Engineer: The target is bacterial peptide methionine sulfoxide reductase MsrB: MDEVRRDPLDTRARPERAEADDRAAAELPRDEAGWRERLNPEQYRVLREEGTERAFTGAYWNEKRPGLYRCAGCGTPVFRAEAKYDSGTGWPSFYAPAAGDVVESRQDRRFFMRRTEVHCARCGGHLGHVFPDGPEPTGLRYCINSVALVFEPETE

The starting design is a 93-residue minibinder: GEEEERYRRIEARINEIIKILNETLKDFDKKHGPKGMSVDELFQALDEAETEEEFFEIFKKNLDSRYEAMKEEGDEESAKKMAEIKAEFEALR

The predicted pose of the binder on its target:
């Protein structure tokens, strides 16, 4: 028996997950105009223009529920709640990506400042930065924009 | 050339200053609670700079504000470290 959204045992019925699943199945936009149609302005600014949301203003800096964090641009699972921790920074922080090949990195230089930028391997969407001051088991802190993510909570 | 070498030297010093600043702020904030921008918040502010002059101005403003907070808390050890960071930063111009 399949119950829609009302059944706590049915993990498929949540709107956030359904929307993220739809994006995971869809072809990527072919140009920036397509991205502007898919993404709201703040998502576009972050994912496509490498902006950063203000600390403590995003949806997920204090999100504690189990679940999956998908790229807001393409729906690829990029982080899991199991790797999320409270860094105190005001941004969602993870010690590892969801899998070894879903997040890529590059050296980022802004005037005289050097950081390691991280982005979705599928769509290239900017996610945030990674730092070597994180906790065990990796020692890494993936400091990620909430706006670049869509959280898919688990019900079980 | 010579300008590229100068740029790389400034870049290296800035990144070392950021490392020392991060350590100094973490120590201070652990004792007294947060009293200004974290280094991560400073990074965000620096990302919004449109010119090198804005970069230096934002950075200097953060250092000055943090120094004053350390003086106000009476943490002379932290304030001395911050004064050294400020002096090193000013010497880059």
């Amino acid at each position: 028996m399949d119950e829609v959204r009302r059944d706590p045992l049915d993990t498929r019925a949540r709107p956030e997950r359904a929307e993220a699943d739809d994006r995971a199945a869809a072809e990527l936009p072919r140009d920036e105009a397509g991205w502007r149609e898919r993404l709201n302005p703040e998502q576009y600014r972050v994912l496509r223009e490498e902006g950063t949301e203000r600390a403590f203003t995003g949806a997920y800096w204090n999100e504690k529920r189990p679940g999956l964090y998908r790229c807001a641009g393409c729906g690829t699972p990029v982080f899991r709640a199991e790797a999320k921790y409270d860094s105190g920074t005001g941004w969602p922080s993870f010690y590892a990506p969801a899998a070894g090949d879903v997040v890529e990195s590059r050296q980022d230089r802004r005037f005289f400042m050097r950081r390691t930028e991280v982005h979705c391997a599928r769509c290239g969407g900017h996610l945030g930065h990674v730092f070597p001051d994180g906790p065990e088991p990796t020692g890494l802190r993936y400091c990620i924009n909430s706006v670049a993510l869509v959280f898919e909570p688990e019900t079980e | 050339g010579e300008e590229e070498e100068r740029y790389r030297r400034i870049e290296a010093r800035i990144n070392e200053i950021i490392k020392i600043l991060n350590e100094t702020l973490k120590d201070f904030d652990k004792k007294h609670g947060p009293k200004g921008m974290s280094v991560d918040e400073l990074f965000q502010a620096l990302d919004e700079a449109e010119t090198e002059e804005e970069f230096f101005e934002i950075f200097k403003k953060n250092l000055d504000s943090r120094y004053e907070a350390m003086k106000e808390e009476g943490d002379e050890e932290s304030a001395k470290k911050m004064a050294e960071i400020k002096a090193e930063f000013e010497a880059l111009r």

Where do they meet?

Analyst: The binder's three helices gather around target Phe111, Phe112 and Met113, which are flanked by arginines. Helix 2 also reaches target Trp91, Phe131 and Arg141. All structures and outcomes here are computed predictions, untested by experiment.

Engineer: What does Asp40Val/Ala49Val do to the binder?

Analyst: Asp40 in helix 2 rests against target Trp91 and forms a salt bridge with Arg141. Binder loop residue Ala49 touches target Phe111, and its backbone hydrogen-bonds to Arg110. Predicted binding is much weaker, with no reliable placement of the binder. Losing the charge pair may matter, as may crowding the loop.

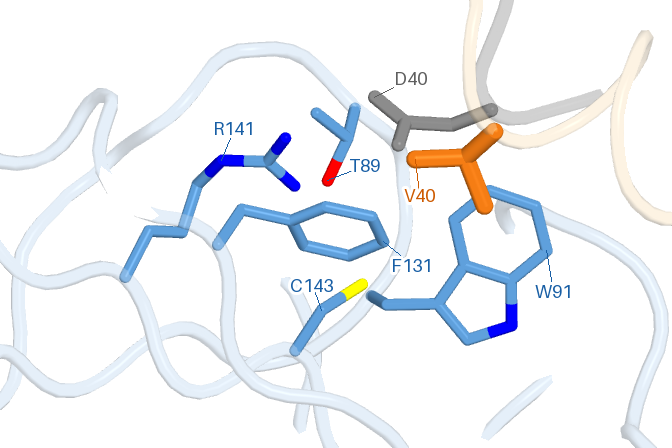
Asp40Val near target Trp91 and Arg141, with the old side chain gray, the new one orange and target residues blue. Each close-up shows one of several predicted models, with close polar atoms joined by dashes; the text goes by what most predictions agree on, which may be fewer bonds.

Engineer: What about Lys26Asp/Glu52Asn?

Analyst: Lys26 in helix 1 pairs with target Asp133, while Glu52 in helix 3 lies against target Phe111 and Phe112. This mutant is predicted to bind far worse, and its position is uncertain. Turning an attractive charge pair into a repulsive one is a plausible cause.

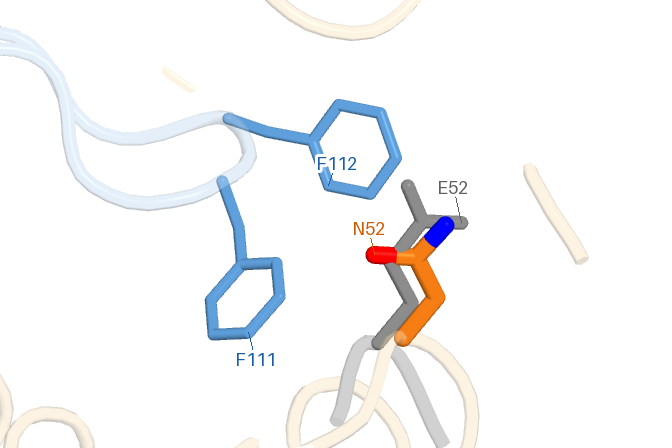
Glu52Asn overlaid on the baseline pose, beside target Phe111 and Phe112.

Engineer: And Asp40Gln/Phe43Asp/Ala49Leu?

Analyst: Besides revisiting binder positions 40 and 49, this replaces the helix 2 ring covering target Met113, Arg115 and Phe131. Predicted affinity decreases sharply, and no dependable arrangement emerges. Aspartate probably suits that largely nonpolar patch poorly, though any of the changes could contribute.

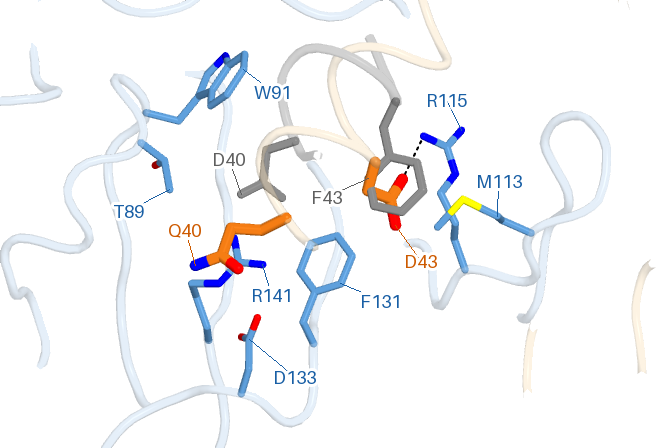
Phe43Asp and Asp40Gln with target Trp91, Met113, Phe131 and Arg141.

Engineer: How does Gln44Glu/Phe55Val fare?

Analyst: Gln44 in helix 2 hydrogen-bonds to the target backbone at Thr52 and Glu53. Phe55 in helix 3 contacts target Phe111, Phe112 and Met113. The mutant is a poorer predicted binder. Glutamate loses those bonds and rests on target Trp91, while valine reaches only Phe111. Both the missing amide donor and the reduced hydrophobic cover could be responsible.

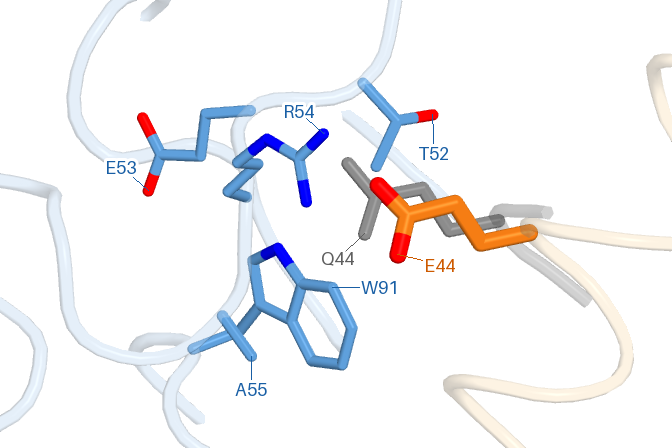
Gln44Glu beside target Thr52, Glu53 and Trp91.

Engineer: What happens with Glu11Ser/Phe43Val/Glu52Thr?

Analyst: Glu11 in helix 1 forms a salt bridge with target Arg109 and touches Phe112 and Arg114. Binder Phe43 covers the target's Met113 patch, and Glu52 meets its paired phenylalanines. Predicted binding is weaker. Serine bonds to the backbone of target Phe112 but gives up the salt bridge, valine no longer reaches target Phe131, and threonine keeps the old contacts. The shorter side chains seem to lose more than they gain.

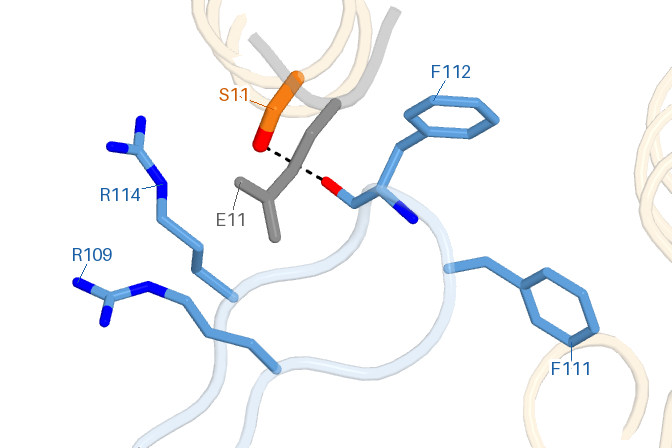
Glu11Ser with target Arg109, Phe112 and Arg114.

Engineer: And Asp40Gly/Glu41Asn?

Analyst: Both helix 2 residues touch target Trp91, with the aspartate also pairing with Arg141 and the glutamate meeting Ala55. The changes are predicted to destabilize the complex greatly, leaving no trustworthy contacts. Glycine removes the charge partner and may also loosen the helix.

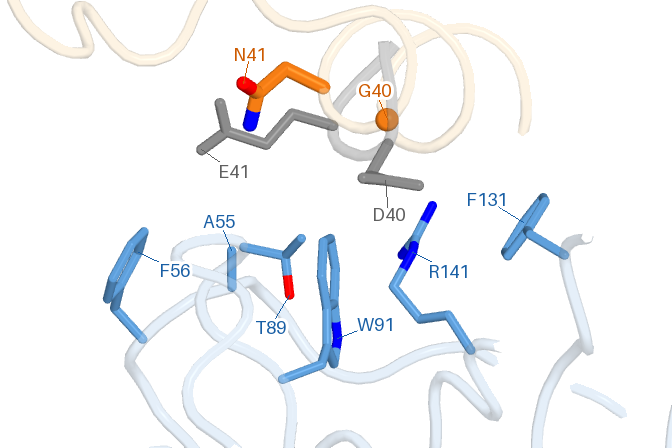
Asp40Gly/Glu41Asn overlaid on the baseline pose, near target Ala55, Trp91 and Arg141.

Engineer: What of Tyr7Trp/Glu11Ile in helix 1?

Analyst: Tyr7 bonds to the backbone of target Phe111 and leans on Phe112, while Glu11 pairs with target Arg109. Predicted affinity decreases steeply, and the binder has no clear position. Tryptophan lacks tyrosine's hydroxyl and isoleucine has no charge, so lost polar contacts may explain it.

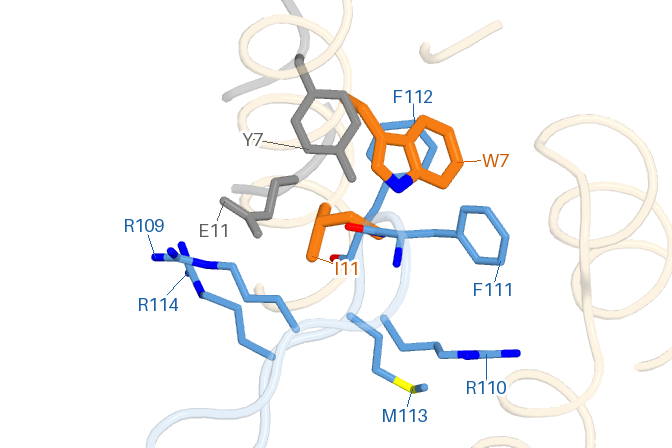
Tyr7Trp/Glu11Ile overlaid on the baseline pose, with target Arg109, Phe111 and Phe112.

Engineer: How about Glu11Arg/Phe56Tyr?

Analyst: This replaces the partner of target Arg109 and a helix 3 ring touching target Phe112. The mutant is predicted to bind much worse. Tyrosine keeps the ring contact, but the new arginine sits close to Arg109. Binder Asn15 loses its bonds to the target backbone, and binder Lys26 its salt bridge, suggesting that repulsion shifts helix 1.

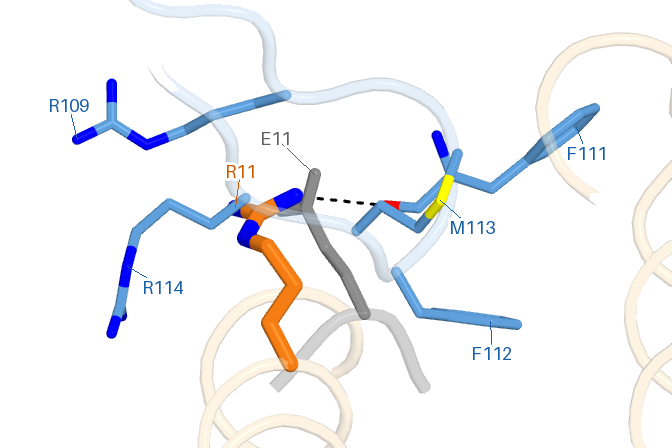
Glu11Arg beside target Arg109, Phe112 and Arg114.

Engineer: What does Glu41Gln/Phe43Tyr do?

Analyst: In helix 2, Glu41 touches target Ala55 and Trp91, and Phe43 covers target Met113, Arg115 and Phe131. Predicted binding is stronger, and this mutant replaces the starting design as the baseline. Both residues keep their partners, and binder Arg8 now lies near the like-charged target Arg109, so the contacts do not explain the gain.

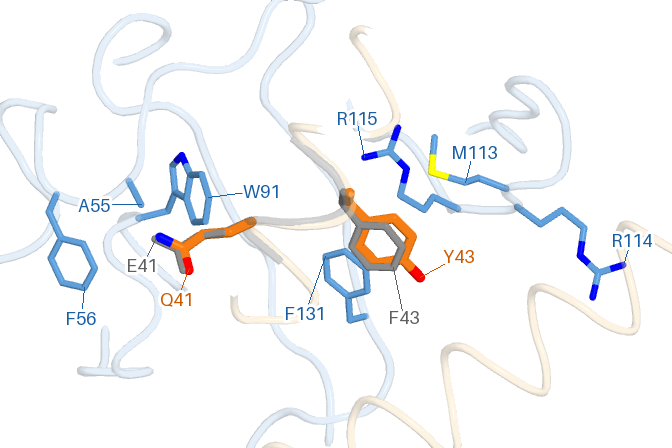
Glu41Gln/Phe43Tyr with target Ala55, Trp91, Met113, Arg115 and Phe131.

Engineer: And Lys26Glu/Leu46Glu/Glu50Asp on that baseline?

Analyst: Lys26 pairs with target Asp133, Leu46 in helix 2 touches target Met113, and loop residue Glu50 grazes target Phe111. Predicted affinity is about the same, so the baseline stays. Binder Glu46 hydrogen-bonds to the target backbone from Arg110 through Met113, while Asp50 remains peripheral. However, binder positions 11 and 26 lose their salt bridges and Tyr7 its hydrogen bond. The gains and losses may cancel.

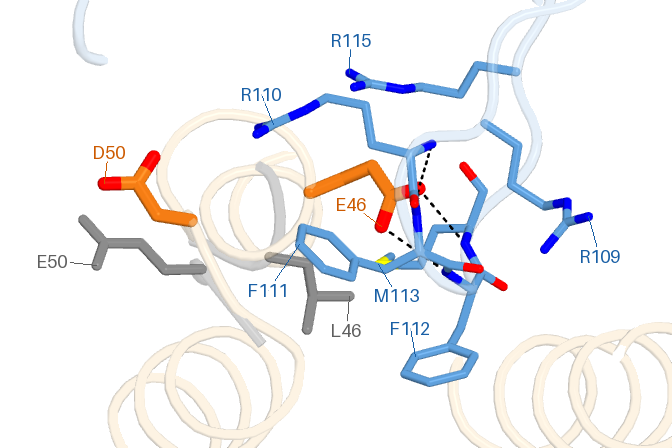
Leu46Glu and Glu50Asp beside target Arg110, Phe111, Phe112 and Met113.

Engineer: What about Asn15Gln/Gln44Ala/Glu50Lys?

Analyst: Asn15 in helix 1 bonds to the target backbone at Phe112 and Arg114, Gln44 does so at Thr52 and Glu53, and Glu50 skims target Phe111. Predicted binding is essentially unchanged, and the changes are not kept. The new glutamine retains the Arg114 bond, alanine touches target Trp91, and lysine stays marginal. The bonds from binder Gln44 therefore appear dispensable, at least in this combination.

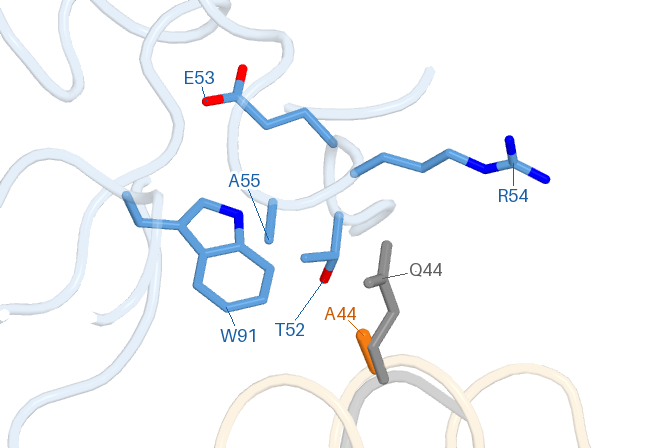
Gln44Ala near target Thr52, Glu53 and Trp91.

Engineer: How does Asp40Val/Thr51Leu fare?

Analyst: Asp40 contacts target Thr89 and Trp91 and pairs with Arg141, while loop residue Thr51 only brushes target Phe111. This is a far poorer predicted binder, with no reliable placement. Every mutant replacing Asp40 behaves this way, which suggests its salt bridge matters, although none changes it alone.

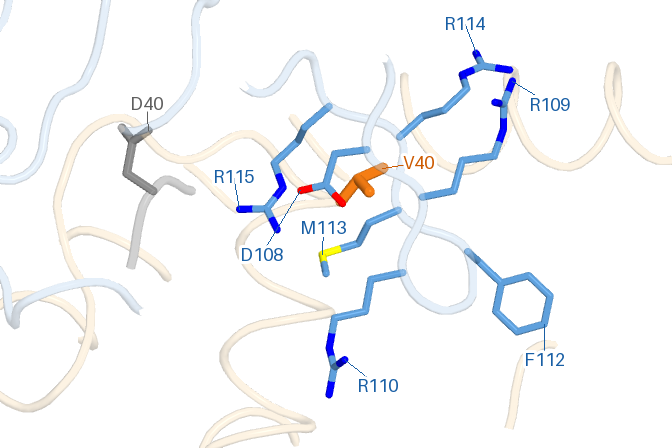
Asp40Val overlaid on the baseline pose, with target Arg109, Arg110, Phe112 and Met113 drawn.

Engineer: And Asp47Pro/Phe56Leu?

Analyst: Asp47 in helix 2 pairs with target Arg115, and its backbone bonds to Arg110. Binder Phe56 rests against target Phe112. Predicted binding is far weaker, and the complex is poorly defined. Proline removes the charge and probably distorts the helix, while leucine may fit the target ring less well.

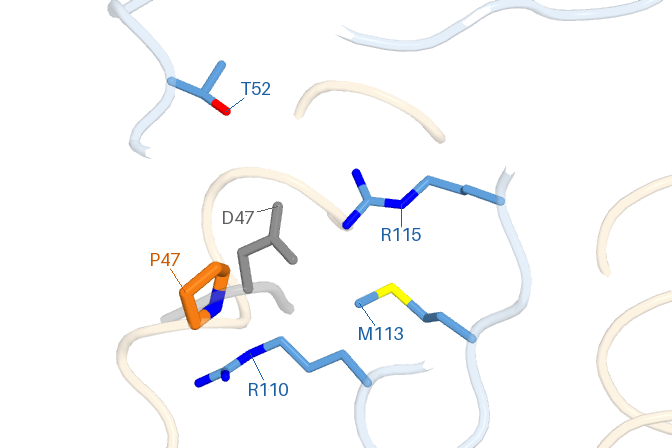
Asp47Pro overlaid on the baseline pose, near target Arg110 and Arg115.

Engineer: What happens with Tyr43Trp/Leu46Val/Glu50Val?

Analyst: Tyr43 spans target Met113, Arg115 and Phe131, Leu46 also touches that methionine, and Glu50 sits at the rim by target Phe111. Predicted affinity decreases greatly. Tryptophan contacts target Arg114 instead of Phe131, Val46 still meets the methionine, and Val50 stays peripheral. The larger ring may not fit the same space, and valine's low helix propensity could add a cost at position 46.

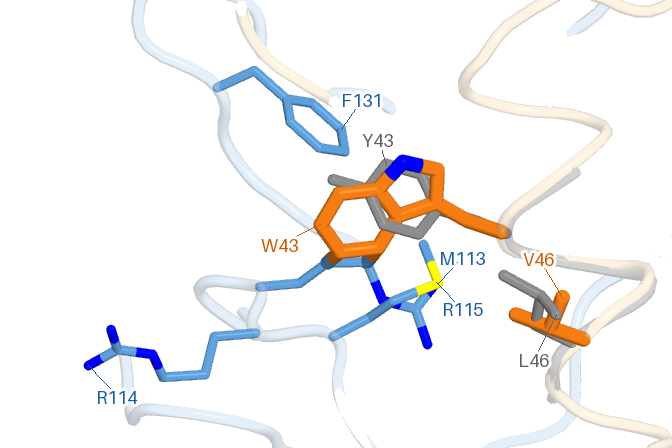
Tyr43Trp and Leu46Val with target Met113, Arg114, Arg115 and Phe131.

Engineer: What of Asp29Arg/Pro34Gly/Thr51Ser?

Analyst: Asp29 in helix 1 and Pro34 in the following loop have no persistent target contact, and Thr51 brushes target Phe111. The mutant is predicted to bind better and becomes the baseline. Arginine lightly touches target Ser87, Gly88 and Thr89, glycine grazes Gly88, and serine still skims Phe111. Binder Ser38 now rests on target Thr89. A more flexible binder loop may settle closer to the target, but no single change can take the credit.

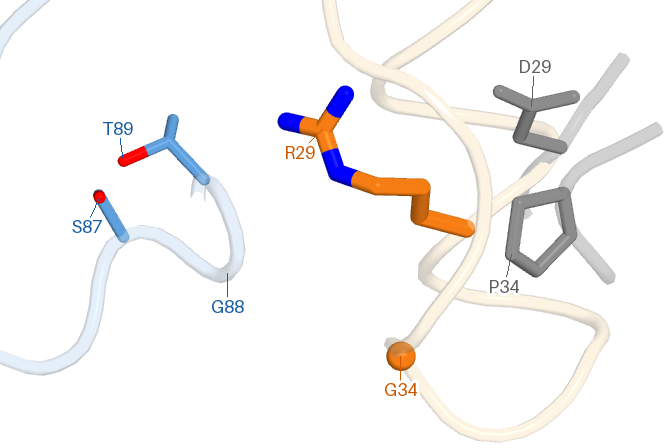
Asp29Arg and Pro34Gly near target Ser87, Gly88 and Thr89.

Engineer: How about Ser38Gln/Asp47Tyr/Glu52Tyr?

Analyst: Loop residue Ser38 touches target Thr89, Asp47 pairs with target Arg115, and Glu52 lies against target Phe111 and Phe112. The changes are predicted to destabilize the complex severely. Binder positions 38 and 52 keep their partners. Tyr47 gains a hydrogen bond to target Asp108 and broader packing, but the salt bridge disappears, as do binder Gln44's bonds to the target backbone. Extra bulk seems a poor substitute for the charge pair.

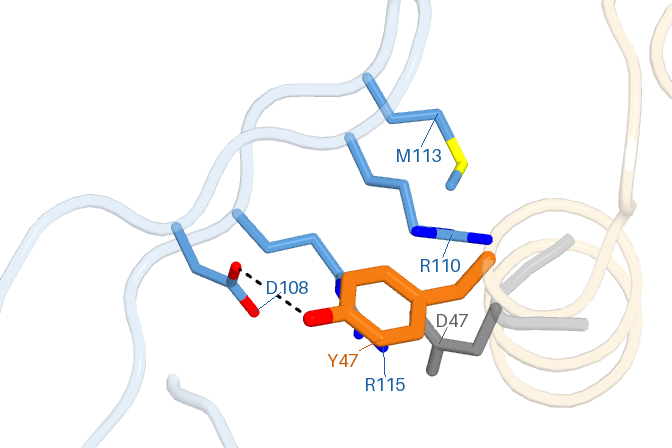
Asp47Tyr with target Asp108, Arg110, Met113 and Arg115.

Engineer: Which design is best overall?

Analyst: The one carrying Asp29Arg/Pro34Gly/Glu41Gln/Phe43Tyr/Thr51Ser, which is predicted to bind far better than the start and has a confidently modelled interface. Its sequence is: GEEEERYRRIEARINEIIKILNETLKDFRKKHGGKGMSVDQLYQALDEAESEEEFFEIFKKNLDSRYEAMKEEGDEESAKKMAEIKAEFEALR

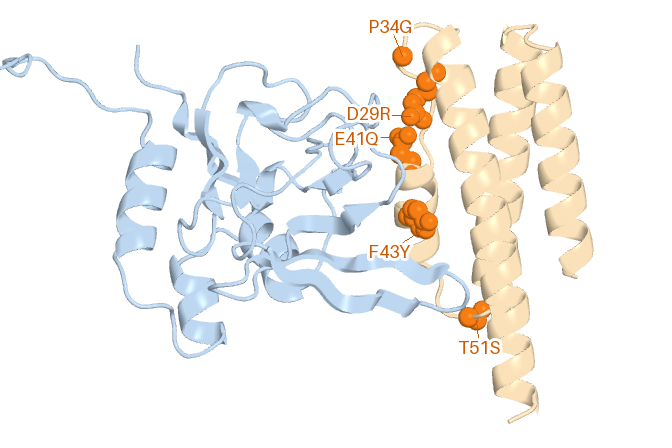
The whole final complex, with the target pale blue, the binder pale orange and side chains that differ from the start as orange spheres.

Engineer: So what does this target want from a binder?

Analyst: The predictions favor a hydrophobic cradle around target Phe111, Phe112 and Met113, built from binder Tyr7, Ile10, Ile14, Leu46, Phe55 and Phe56. Around it, they favor acidic side chains at binder positions 11, 40 and 47, facing target Arg109, Arg141 and Arg115 respectively, and an amide at position 15 for the target backbone. Position 43 suits tyrosine or phenylalanine, rings that reach target Phe131, and the best design pairs tyrosine there with Gln41.

There appears to be room for variation at binder positions 29, 34, 50 and 51, and position 46 can accommodate a glutamate that bonds to the target backbone. Because the changes come in groups, these preferences are inferences. The predictions argue against removing or reversing the three acidic anchors, shrinking the rings at 43 and 55, putting tryptophan at 43, or placing glycine or proline at the contact positions of helix 2.